Designing a nanobody against a mosquito DUF4219 protein

The target is a DUF4219 domain-containing protein from Aedini mosquitoes, possibly just one domain of it. The site consists of its N-terminal strand and the helices nearby. The binder is a 119-residue nanobody, numbered sequentially rather than by an antibody scheme.

Target sequence: MEKIGIAKLTNDNYDSWKLEVEFLLVREGLWKYVSPGVKPQLDASGSNAAAVAVWDEGDQRARATIGLLLTRSQHGHIRNTNSAKEVWDNLEKQHQKKTLTTKVQLLKRICDMESTTRRQHRRTLDGVRGFVREAG

Starting nanobody: QVQLQESGGGLVQAGGSLRLSCAASGINISKNPMAWYRQTPGKQRERIAIIQPDGDTEYVDSVKGRFTISRDDAKNTMYLQMNSLIPEDTAVYYCNLLYDLSDSISFFWGRGTQVTVSS

Backbone model:
């Protein structure tokens, strides 16, 4: 049995929340939708349409995952966003503050959690529905 | 204490079927979203199907039409019916439950069950 618990975002826990959620997104294969978050462009022939669709699906999943990890008071910060990268960037803007030291310390903590696990590892808002629909 | 236990994996020939089960204890599955993930060696875990408390389901394109997620609330058990299996379906399949509280989320995972599809 494996359990991962993450506190939802409040006004008081952004620094730790950010790093824990980054870790989760990496583990889920979703971090690429946030950083660098560069969507493939549809080429003139349309030959990469499938790759664009796969990106959109993954982006929706990343956005939904972030949405699950917000307290209700934080949902307004992401209401008018169209991508996981926008969601992430908006939250960073709204919460305003980091220090290098704090970030390094939190990353070490996340890495330690990953090591332990390995041993005995949103929609648009519509995408959030996949996890949060019944939670309220 | 929440526990999830997968069963039903095994070796099957291409074109065949398997039904996976995930029995839960310590939590009521009818009130929580549940999902199936799979993982192949060297790759990250992929969510392939999800079922909501109201019964709504979603699937990734690679399994749509072949796999069906369901649950039996009376037995506190989630299922994955896997039809028309192909070698690419070979993976460890994990049961997942999301437990949503007002101030936190917990993700619970089973140990996984191996599915091997031979050509």
């Amino acid at each position: 049995m494996e359990k991962i618990g993450i506190a939802k975002l409040t006004n008081d826990n952004y620094d730790s929340w950010k790093l824990e959620v980054e870790f989760l997104l990496v583990r889920e294969g979703l971090w690429k939708y946030v950083s660098p978050g560069v969507k493939p462009q549809l080429d003139a022939s349309g030959s990469n349409a499938a790759a664009v669709a796969v990106w959109d699906e993954g982006d929706q999943r990343a956005r939904a995952t972030i949405g699950l990890l917000l307290t209700r008071s934080q949902h307004g910060h992401i209401r008018n966003t169209n991508s996981a990268k926008e969601v992430w960037d908006n939250l960073e803007k709204q919460h305003q503050k980091k220090t290098l030291t704090t970030k390094v310390q939190l990353l070490k903590r996340i890495c330690d959690m990953e090591s332990t696990t390995r041993r005995q590892h949103r929609r648009t808002l519509d995408g959030v529905r996949g996890f949060v629909r019944e939670a309220g | 204490q929440v526990q999830l236990q997968e069963s039903g994996g095994g070796l099957v020939q291409a074109g065949g079927s398997l039904r996976l089960s995930c029995a839960a204890s310590g939590i009521n599955i009818s009130k929580n979203p549940m999902a199936w993930y799979r993982q192949t060696p060297g790759k990250q875990r992929e969510r392939i199907a999800i079922i909501q408390p109201d019964g709504d389901t979603e699937y990734v394109d690679s399994v749509k039409g072949r796999f069906t997620i369901s649950r039996d609330d009376a037995k506190n058990t989630m299922y994955l019916q896997m039809n028309s299996l192909i070698p690419e379906d070979t993976a460890v399949y994990y049961c997942n439950l999301l437990y949503d509280l007002s101030d936190s989320i917990s993700f619970f995972w089973g140990r996984g069950t191996q599915v091997t599809v031979s050509s």

At the start, the binder's CDR3 loop lies along the target's strand, Glu2 to Lys8, while its framework reaches target Val26 and Glu28 and its CDR2 reaches target Arg129 and Arg133. Nothing here is measured in a lab: every structure and every effect comes from computation. Mutations are always in the binder, and each variant is built on the running best and compared with it.

1. Problem: In CDR3, Leu98 grazes target Leu68 and Ser102 grazes target Lys8. What happens with L98F and S102G? Solution: The variant ranks worse and is set aside. It has no reliable pose. A bulkier ring may crowd the interface, or glycine may loosen the loop, but the two effects cannot be separated.

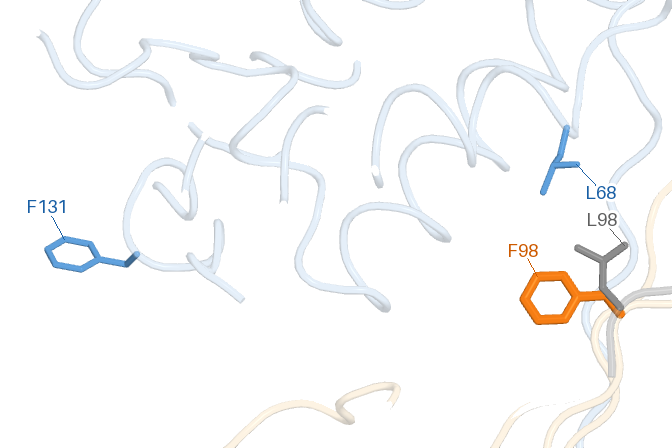
L98F near target Leu68 and Phe131, with the old side chain in gray, the new one in orange and target residues in blue. Throughout, dashed lines are the polar contacts of just the one model drawn; the text counts only contacts that most of the models share.

2. Problem: CDR2 Gln52 hydrogen-bonds to the backbone of target Arg129. CDR3 Ile105 pairs its backbone with target Ile6 and packs against target Lys8, Leu68 and Leu69. How do Q52F and I105V fare together? Solution: Computed binding goes down, and the pose becomes uncertain. Phenylalanine cannot make glutamine's side-chain hydrogen bond and valine is smaller than isoleucine, so either could be responsible.

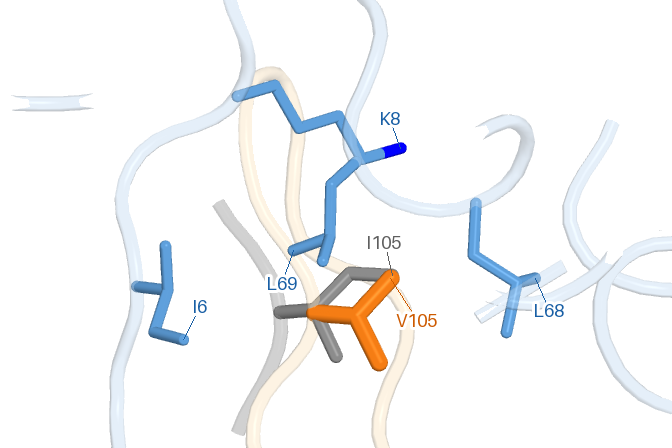
I105V overlaid on the earlier pose, with target Ile6, Lys8, Leu68 and Leu69.

3. Problem: Pro53 in CDR2 has no steady target contact, while Asp103 in CDR3 shares a backbone hydrogen bond with target Lys8. What do P53L and D103E do? Solution: The pair is predicted to destabilize the complex, leaving no dependable pose. The old contacts do not explain this, though losing proline's rigidity could alter CDR2.

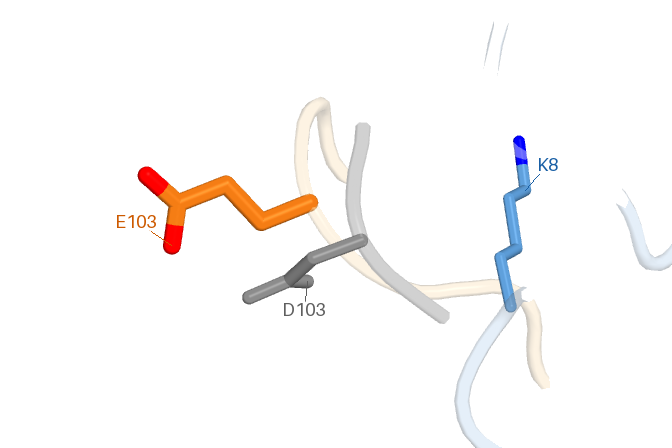
D103E overlaid on the earlier pose, with target Lys8.

4. Problem: Asp54 in CDR2 only brushes target Arg133. What comes of lengthening it with D54E? Solution: The ranking hardly moves, so the starting design stays. Glu54 finds no steady partner, the pose shifts, and binder Gln3 leaves target Met1. A nearby opposite charge evidently does not guarantee a salt bridge.

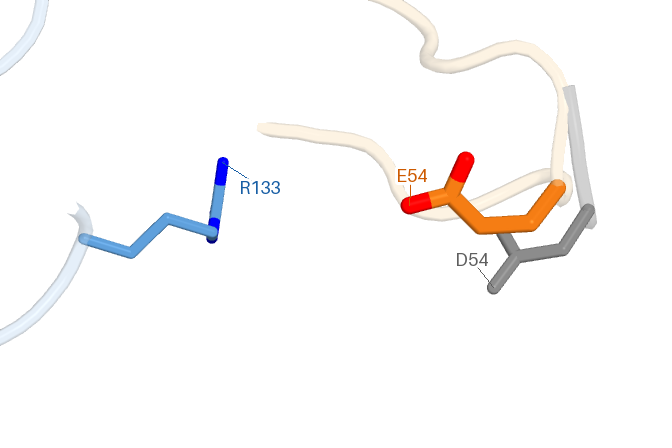
D54E beside target Arg133.

5. Problem: Phe108 in CDR3 rests against target Lys3. What is the effect of F108V? Solution: This variant ranks worse and cannot be placed with confidence. A broad ring can cover the hydrocarbon stem of a lysine, and valine is probably too short to do so.

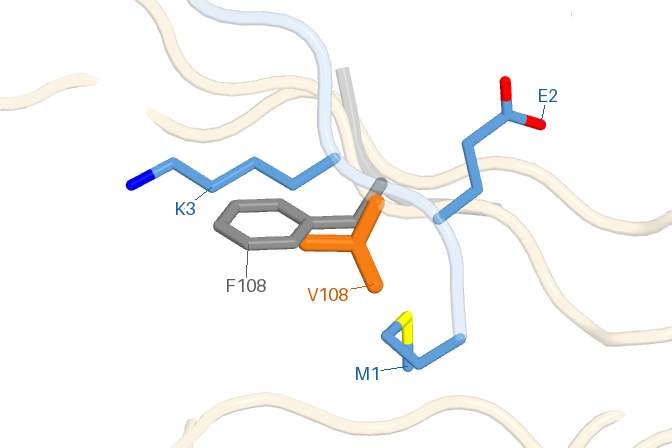
F108V overlaid on the earlier pose, with target Met1, Glu2 and Lys3.

6. Problem: In CDR3, Ser104 lightly touches target Ile6, Ala7 and Lys8, and Ser106 lightly touches target Lys3, Ile4 and Gly5. What follows from S104T and S106Y? Solution: Computed binding goes up sharply, making this the running best. Thr104 packs against target Gly5, Ile6 and Ala7, and Tyr106 against target Lys3 and Gly5. The pose shifts, bringing binder Arg47 onto target Arg61 and binder Trp109 onto target Ile4, while the backbone hydrogen bond from binder Leu101 to target Lys8 passes to binder Ser102. Both new residues suit strands and may fill the space left by the target's glycine, but neither can be credited alone.

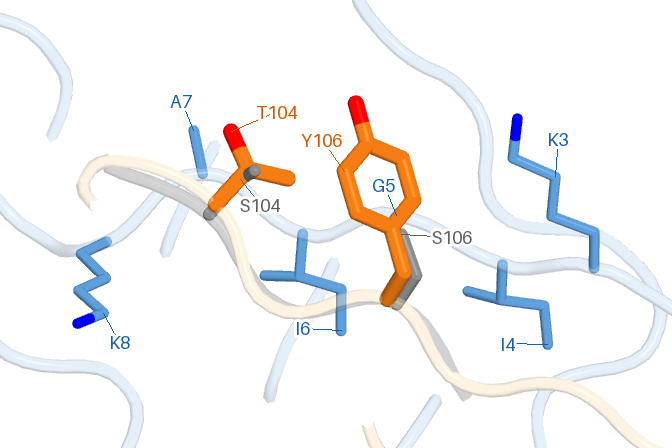
S104T and S106Y along the target strand from Lys3 to Lys8.

7. Problem: Ile105 still pairs with the backbone of target Ile6, and now packs against target Lys8 and Leu69. How does I105F compare? Solution: It ranks far worse, with no trustworthy pose. The space between the target's strand and helix is probably too tight for a ring.

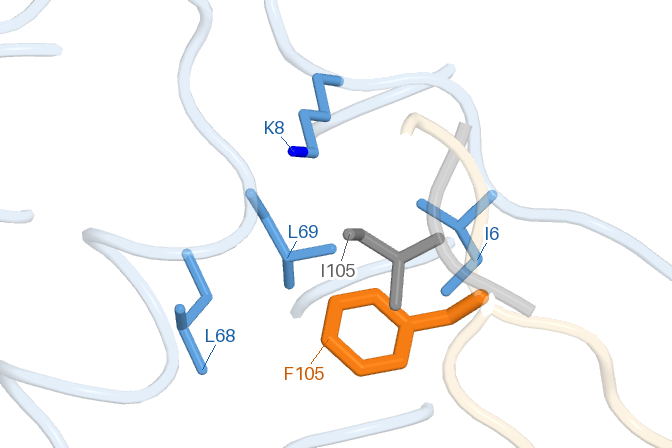
I105F among target Ile6, Lys8, Leu68 and Leu69.

8. Problem: Asp100 in CDR3 forms a salt bridge with target Lys8. What does D100I do? Solution: It is predicted to destabilize the complex greatly, and no convincing pose remains. Isoleucine cannot pair with the lysine's positive charge, which suggests that the salt bridge helps hold the loop in place.

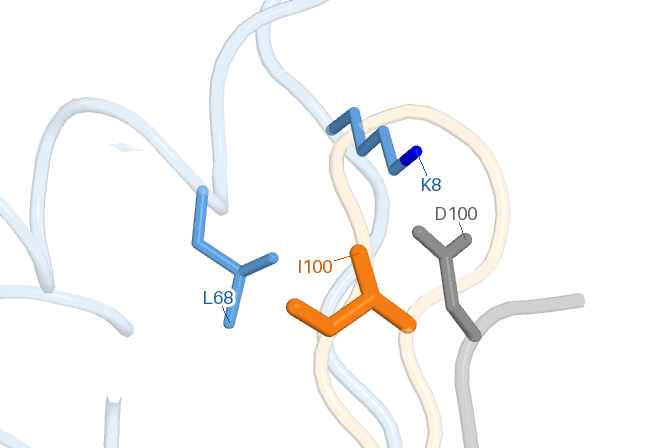
D100I overlaid on the earlier pose, with target Lys8 and Leu68.

9. Problem: Ile105 sits against target Lys8 and Leu69, its backbone bonded to target Ile6. What happens with I105V alone? Solution: Computed binding goes up, and Val105 joins the running best. It keeps those contacts and, in a shifted pose, also packs against target Leu68. The smaller branched side chain may let the loop settle more snugly. This casts suspicion on Q52F in variant 2, although that variant was built on a different design.

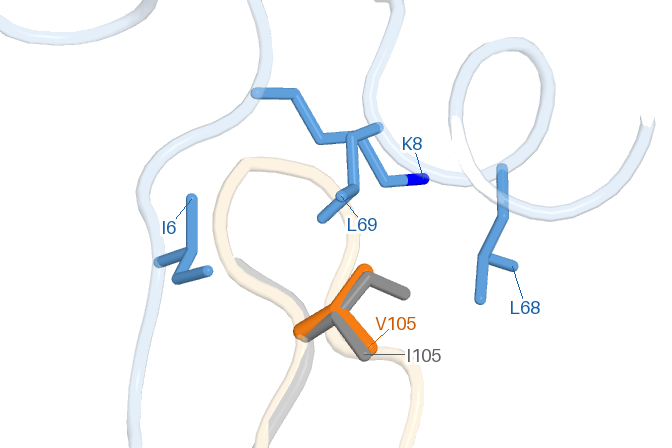
I105V among target Ile6, Lys8, Leu68 and Leu69.

10. Problem: Tyr106 covers target Lys3 and Gly5. Its CDR3 neighbor Phe107 pairs with the backbone of target Ile4 and packs against target Leu24 and Leu69. Where do Y106F and F107G lead? Solution: Computed binding falls steeply, and the binder has no clear placement. Removing a whole ring from a hydrophobic patch is the likelier cause, though the lost tyrosine hydroxyl may also matter.

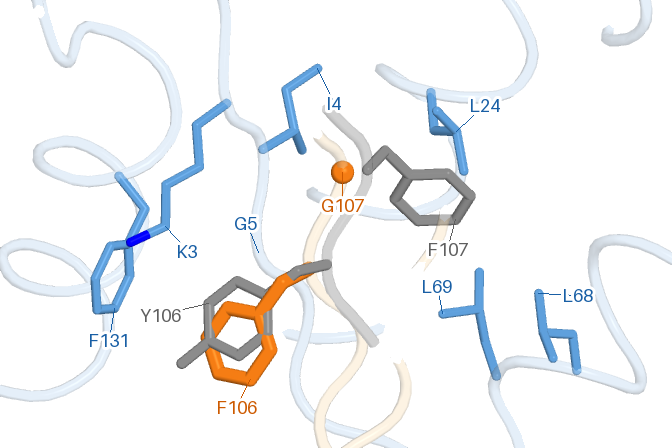
Y106F and F107G overlaid on the earlier pose, with target Lys3, Ile4, Gly5, Leu24 and Leu69.

11. Problem: Ser102 makes only glancing contact with target Lys8, and Asp103 bonds to it backbone to backbone. What about S102E with D103T? Solution: Computed binding is about the same, and neither mutation is kept. Glu102 still just grazes the lysine, and Thr103 preserves the backbone bond, which needs no particular side chain. Binder Asp100 gains packing on target Leu68 and binder Leu101 regains its backbone bond to target Lys8, without evident benefit.

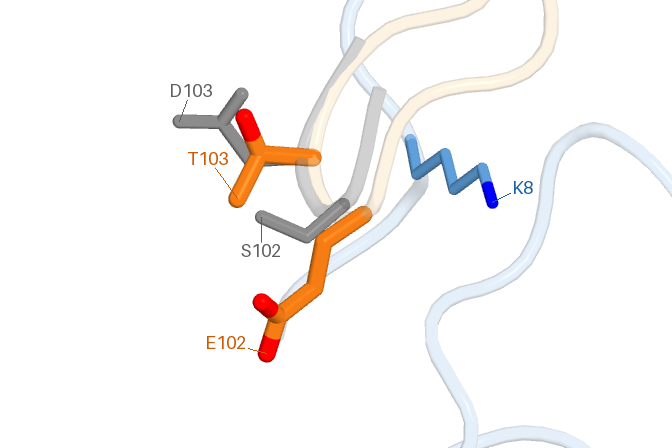
S102E and D103T beside target Lys8.

12. Problem: Leu98 now packs against target Leu68, while Leu101 in CDR3 skims target Lys8. What results from L98T and L101T? Solution: The pair is predicted to stabilize the complex and is carried forward. Thr98 scarcely touches target Leu68, and the backbone of Thr101 hydrogen-bonds to target Lys8. Binder Asp100 gains packing on target Leu68, and binder Phe107 on target Ile6. Variant 11 made similar gains at positions 100 and 101 without ranking better, so the closer fit of Phe107 may be what counts. Neither mutation is tested alone.

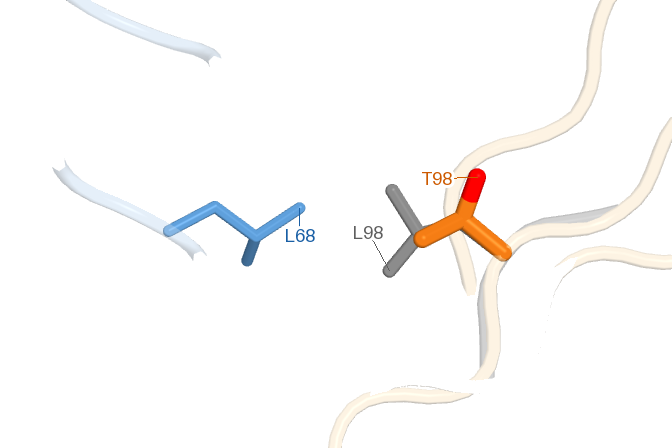
L98T beside target Leu68.

13. Problem: Ser102 brushes target Lys8 and Thr71, while Phe107 bonds to the backbone of target Ile4 and packs against target Ile4, Ile6 and Leu24. How do S102L and F107M fare? Solution: The variant ranks worse. Leu102 touches as lightly as the serine did. Met107 keeps the backbone bond and target Leu24 but loses the packing on both isoleucines, which points to the missing ring as the probable cause.

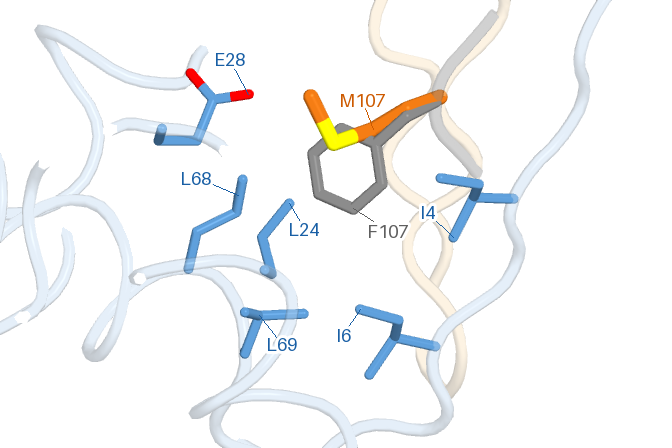
F107M with target Ile4, Ile6, Leu24 and nearby helix residues.

14. Problem: Phe108 lies against target Met1 and Lys3. What does adding a hydroxyl through F108Y do? Solution: Computed binding is essentially unchanged, and Phe108 stays. Tyr108 packs against target Lys3, though no longer Met1. Set beside the valine of variant 5, this suggests that either aromatic ring will serve.

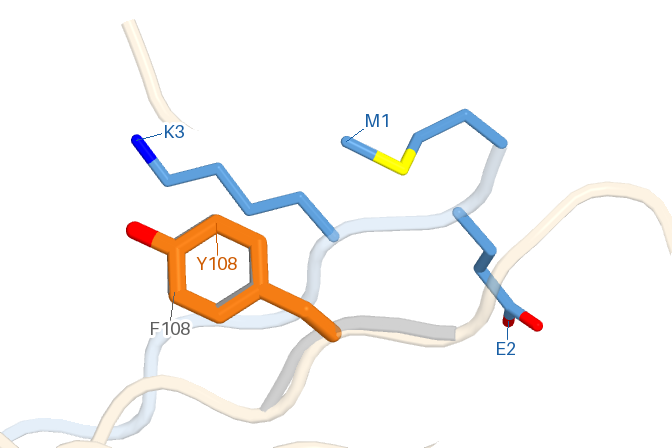
F108Y with target Met1, Glu2 and Lys3.

15. Problem: Thr101 hydrogen-bonds to target Lys8 through its backbone, and Ser102 grazes target Lys8 and Thr71. What comes of T101G and S102E? Solution: The variant ranks about level with the running best and is not adopted. Gly101 keeps the backbone bond, Glu102 again forms no salt bridge, and binder Thr104 gains packing on target Ile6. The side chains at 101 and 102 seem to contribute little.

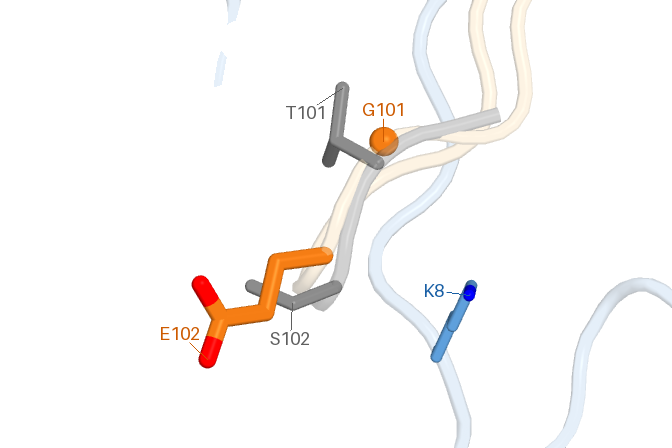
T101G and S102E beside target Lys8.

16. Problem: Val105 pairs with target Ile6 and packs against target Lys8, Leu68 and Leu69, while Tyr106 covers target Lys3 and Gly5. What is the effect of V105I with Y106G? Solution: Computed binding drops a long way, and the pose is unresolved. Isoleucine was compatible with this interface earlier, so glycine is the stronger suspect: it removes the ring and makes the strand more flexible.

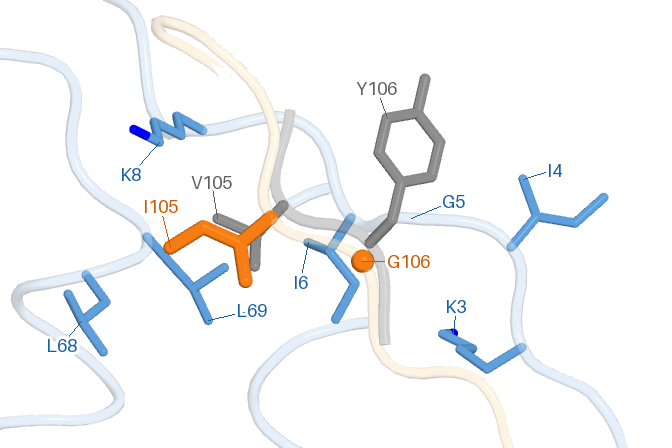
V105I and Y106G with target Lys3, Gly5, Ile6, Lys8, Leu68 and Leu69.

17. Problem: Asp100 forms its salt bridge with target Lys8 and touches target Leu68, and Val105 packs against both of these and target Leu69. What happens with D100G and V105A? Solution: The pair is predicted to destabilize the complex severely, with no credible pose. Losing the charge may be enough, as variant 8 suggests, and alanine may also underfill the hydrophobic space.

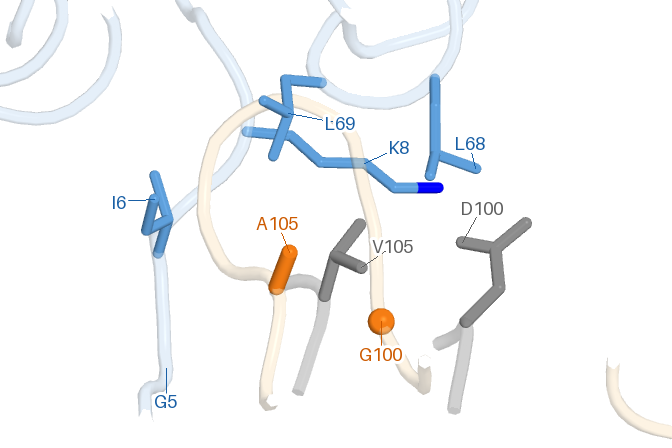
D100G and V105A overlaid on the earlier pose, with target Ile6, Lys8, Leu68 and Leu69.

18. Problem: Phe107 packs against target Ile4, Ile6 and Leu24, and Phe108 against target Met1 and Lys3. How do F107L and F108Y compare? Solution: They rank worse and are dropped. Tyr108 keeps its neighbors, whereas Leu107 holds the backbone bond to target Ile4 but packs only against target Leu24. Since F108Y alone made little difference, the leucine is the likely cause, apparently covering too little of the patch.

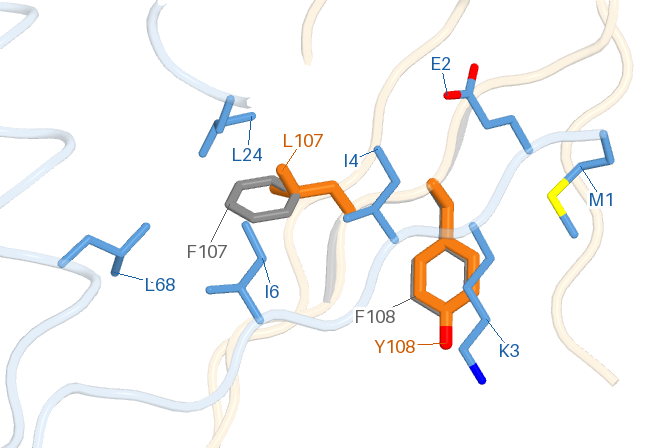
F107L and F108Y with target Met1, Lys3, Ile4, Ile6 and Leu24.

The overall best is variant 12, which carries L98T, L101T, S104T, I105V and S106Y. It ranks far better than the start, and its interface is predicted with confidence.

Final nanobody: QVQLQESGGGLVQAGGSLRLSCAASGINISKNPMAWYRQTPGKQRERIAIIQPDGDTEYVDSVKGRFTISRDDAKNTMYLQMNSLIPEDTAVYYCNLTYDTSDTVYFFWGRGTQVTVSS

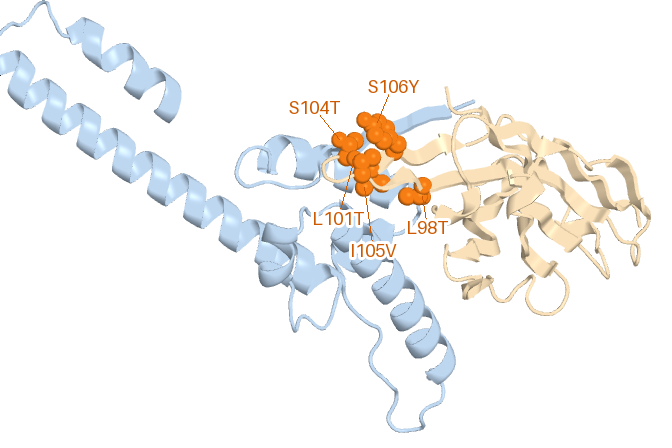
The final complex, with the target in pale blue, the binder in pale orange and the side chains that differ from the start as orange spheres.

For this target, the predictions favor a binder strand paired with the target's own, through backbone bonds from binder 103, 105, 107 and 109 to target Lys8, Ile6, Ile4 and Glu2. Toward the helices, they favor a small branched valine at binder 105 and a phenylalanine at 107. On the strand's other face, they favor threonine at 104 together with tyrosine at 106, over target Gly5, and an aromatic ring at 108 against target Lys3. Binder Asp100 supplies the negative charge for target Lys8. In the framework, Tyr37, Gln44 and Arg45 make polar contacts with target Glu28, Val26 and Glu2, though no variant tests them.

Binder positions 101 to 103 appear more forgiving, with no gain from the glutamates tried. The predictions argue against removing the charge at 100, putting a ring at 105, or stripping the rings from 106, 107 or 108.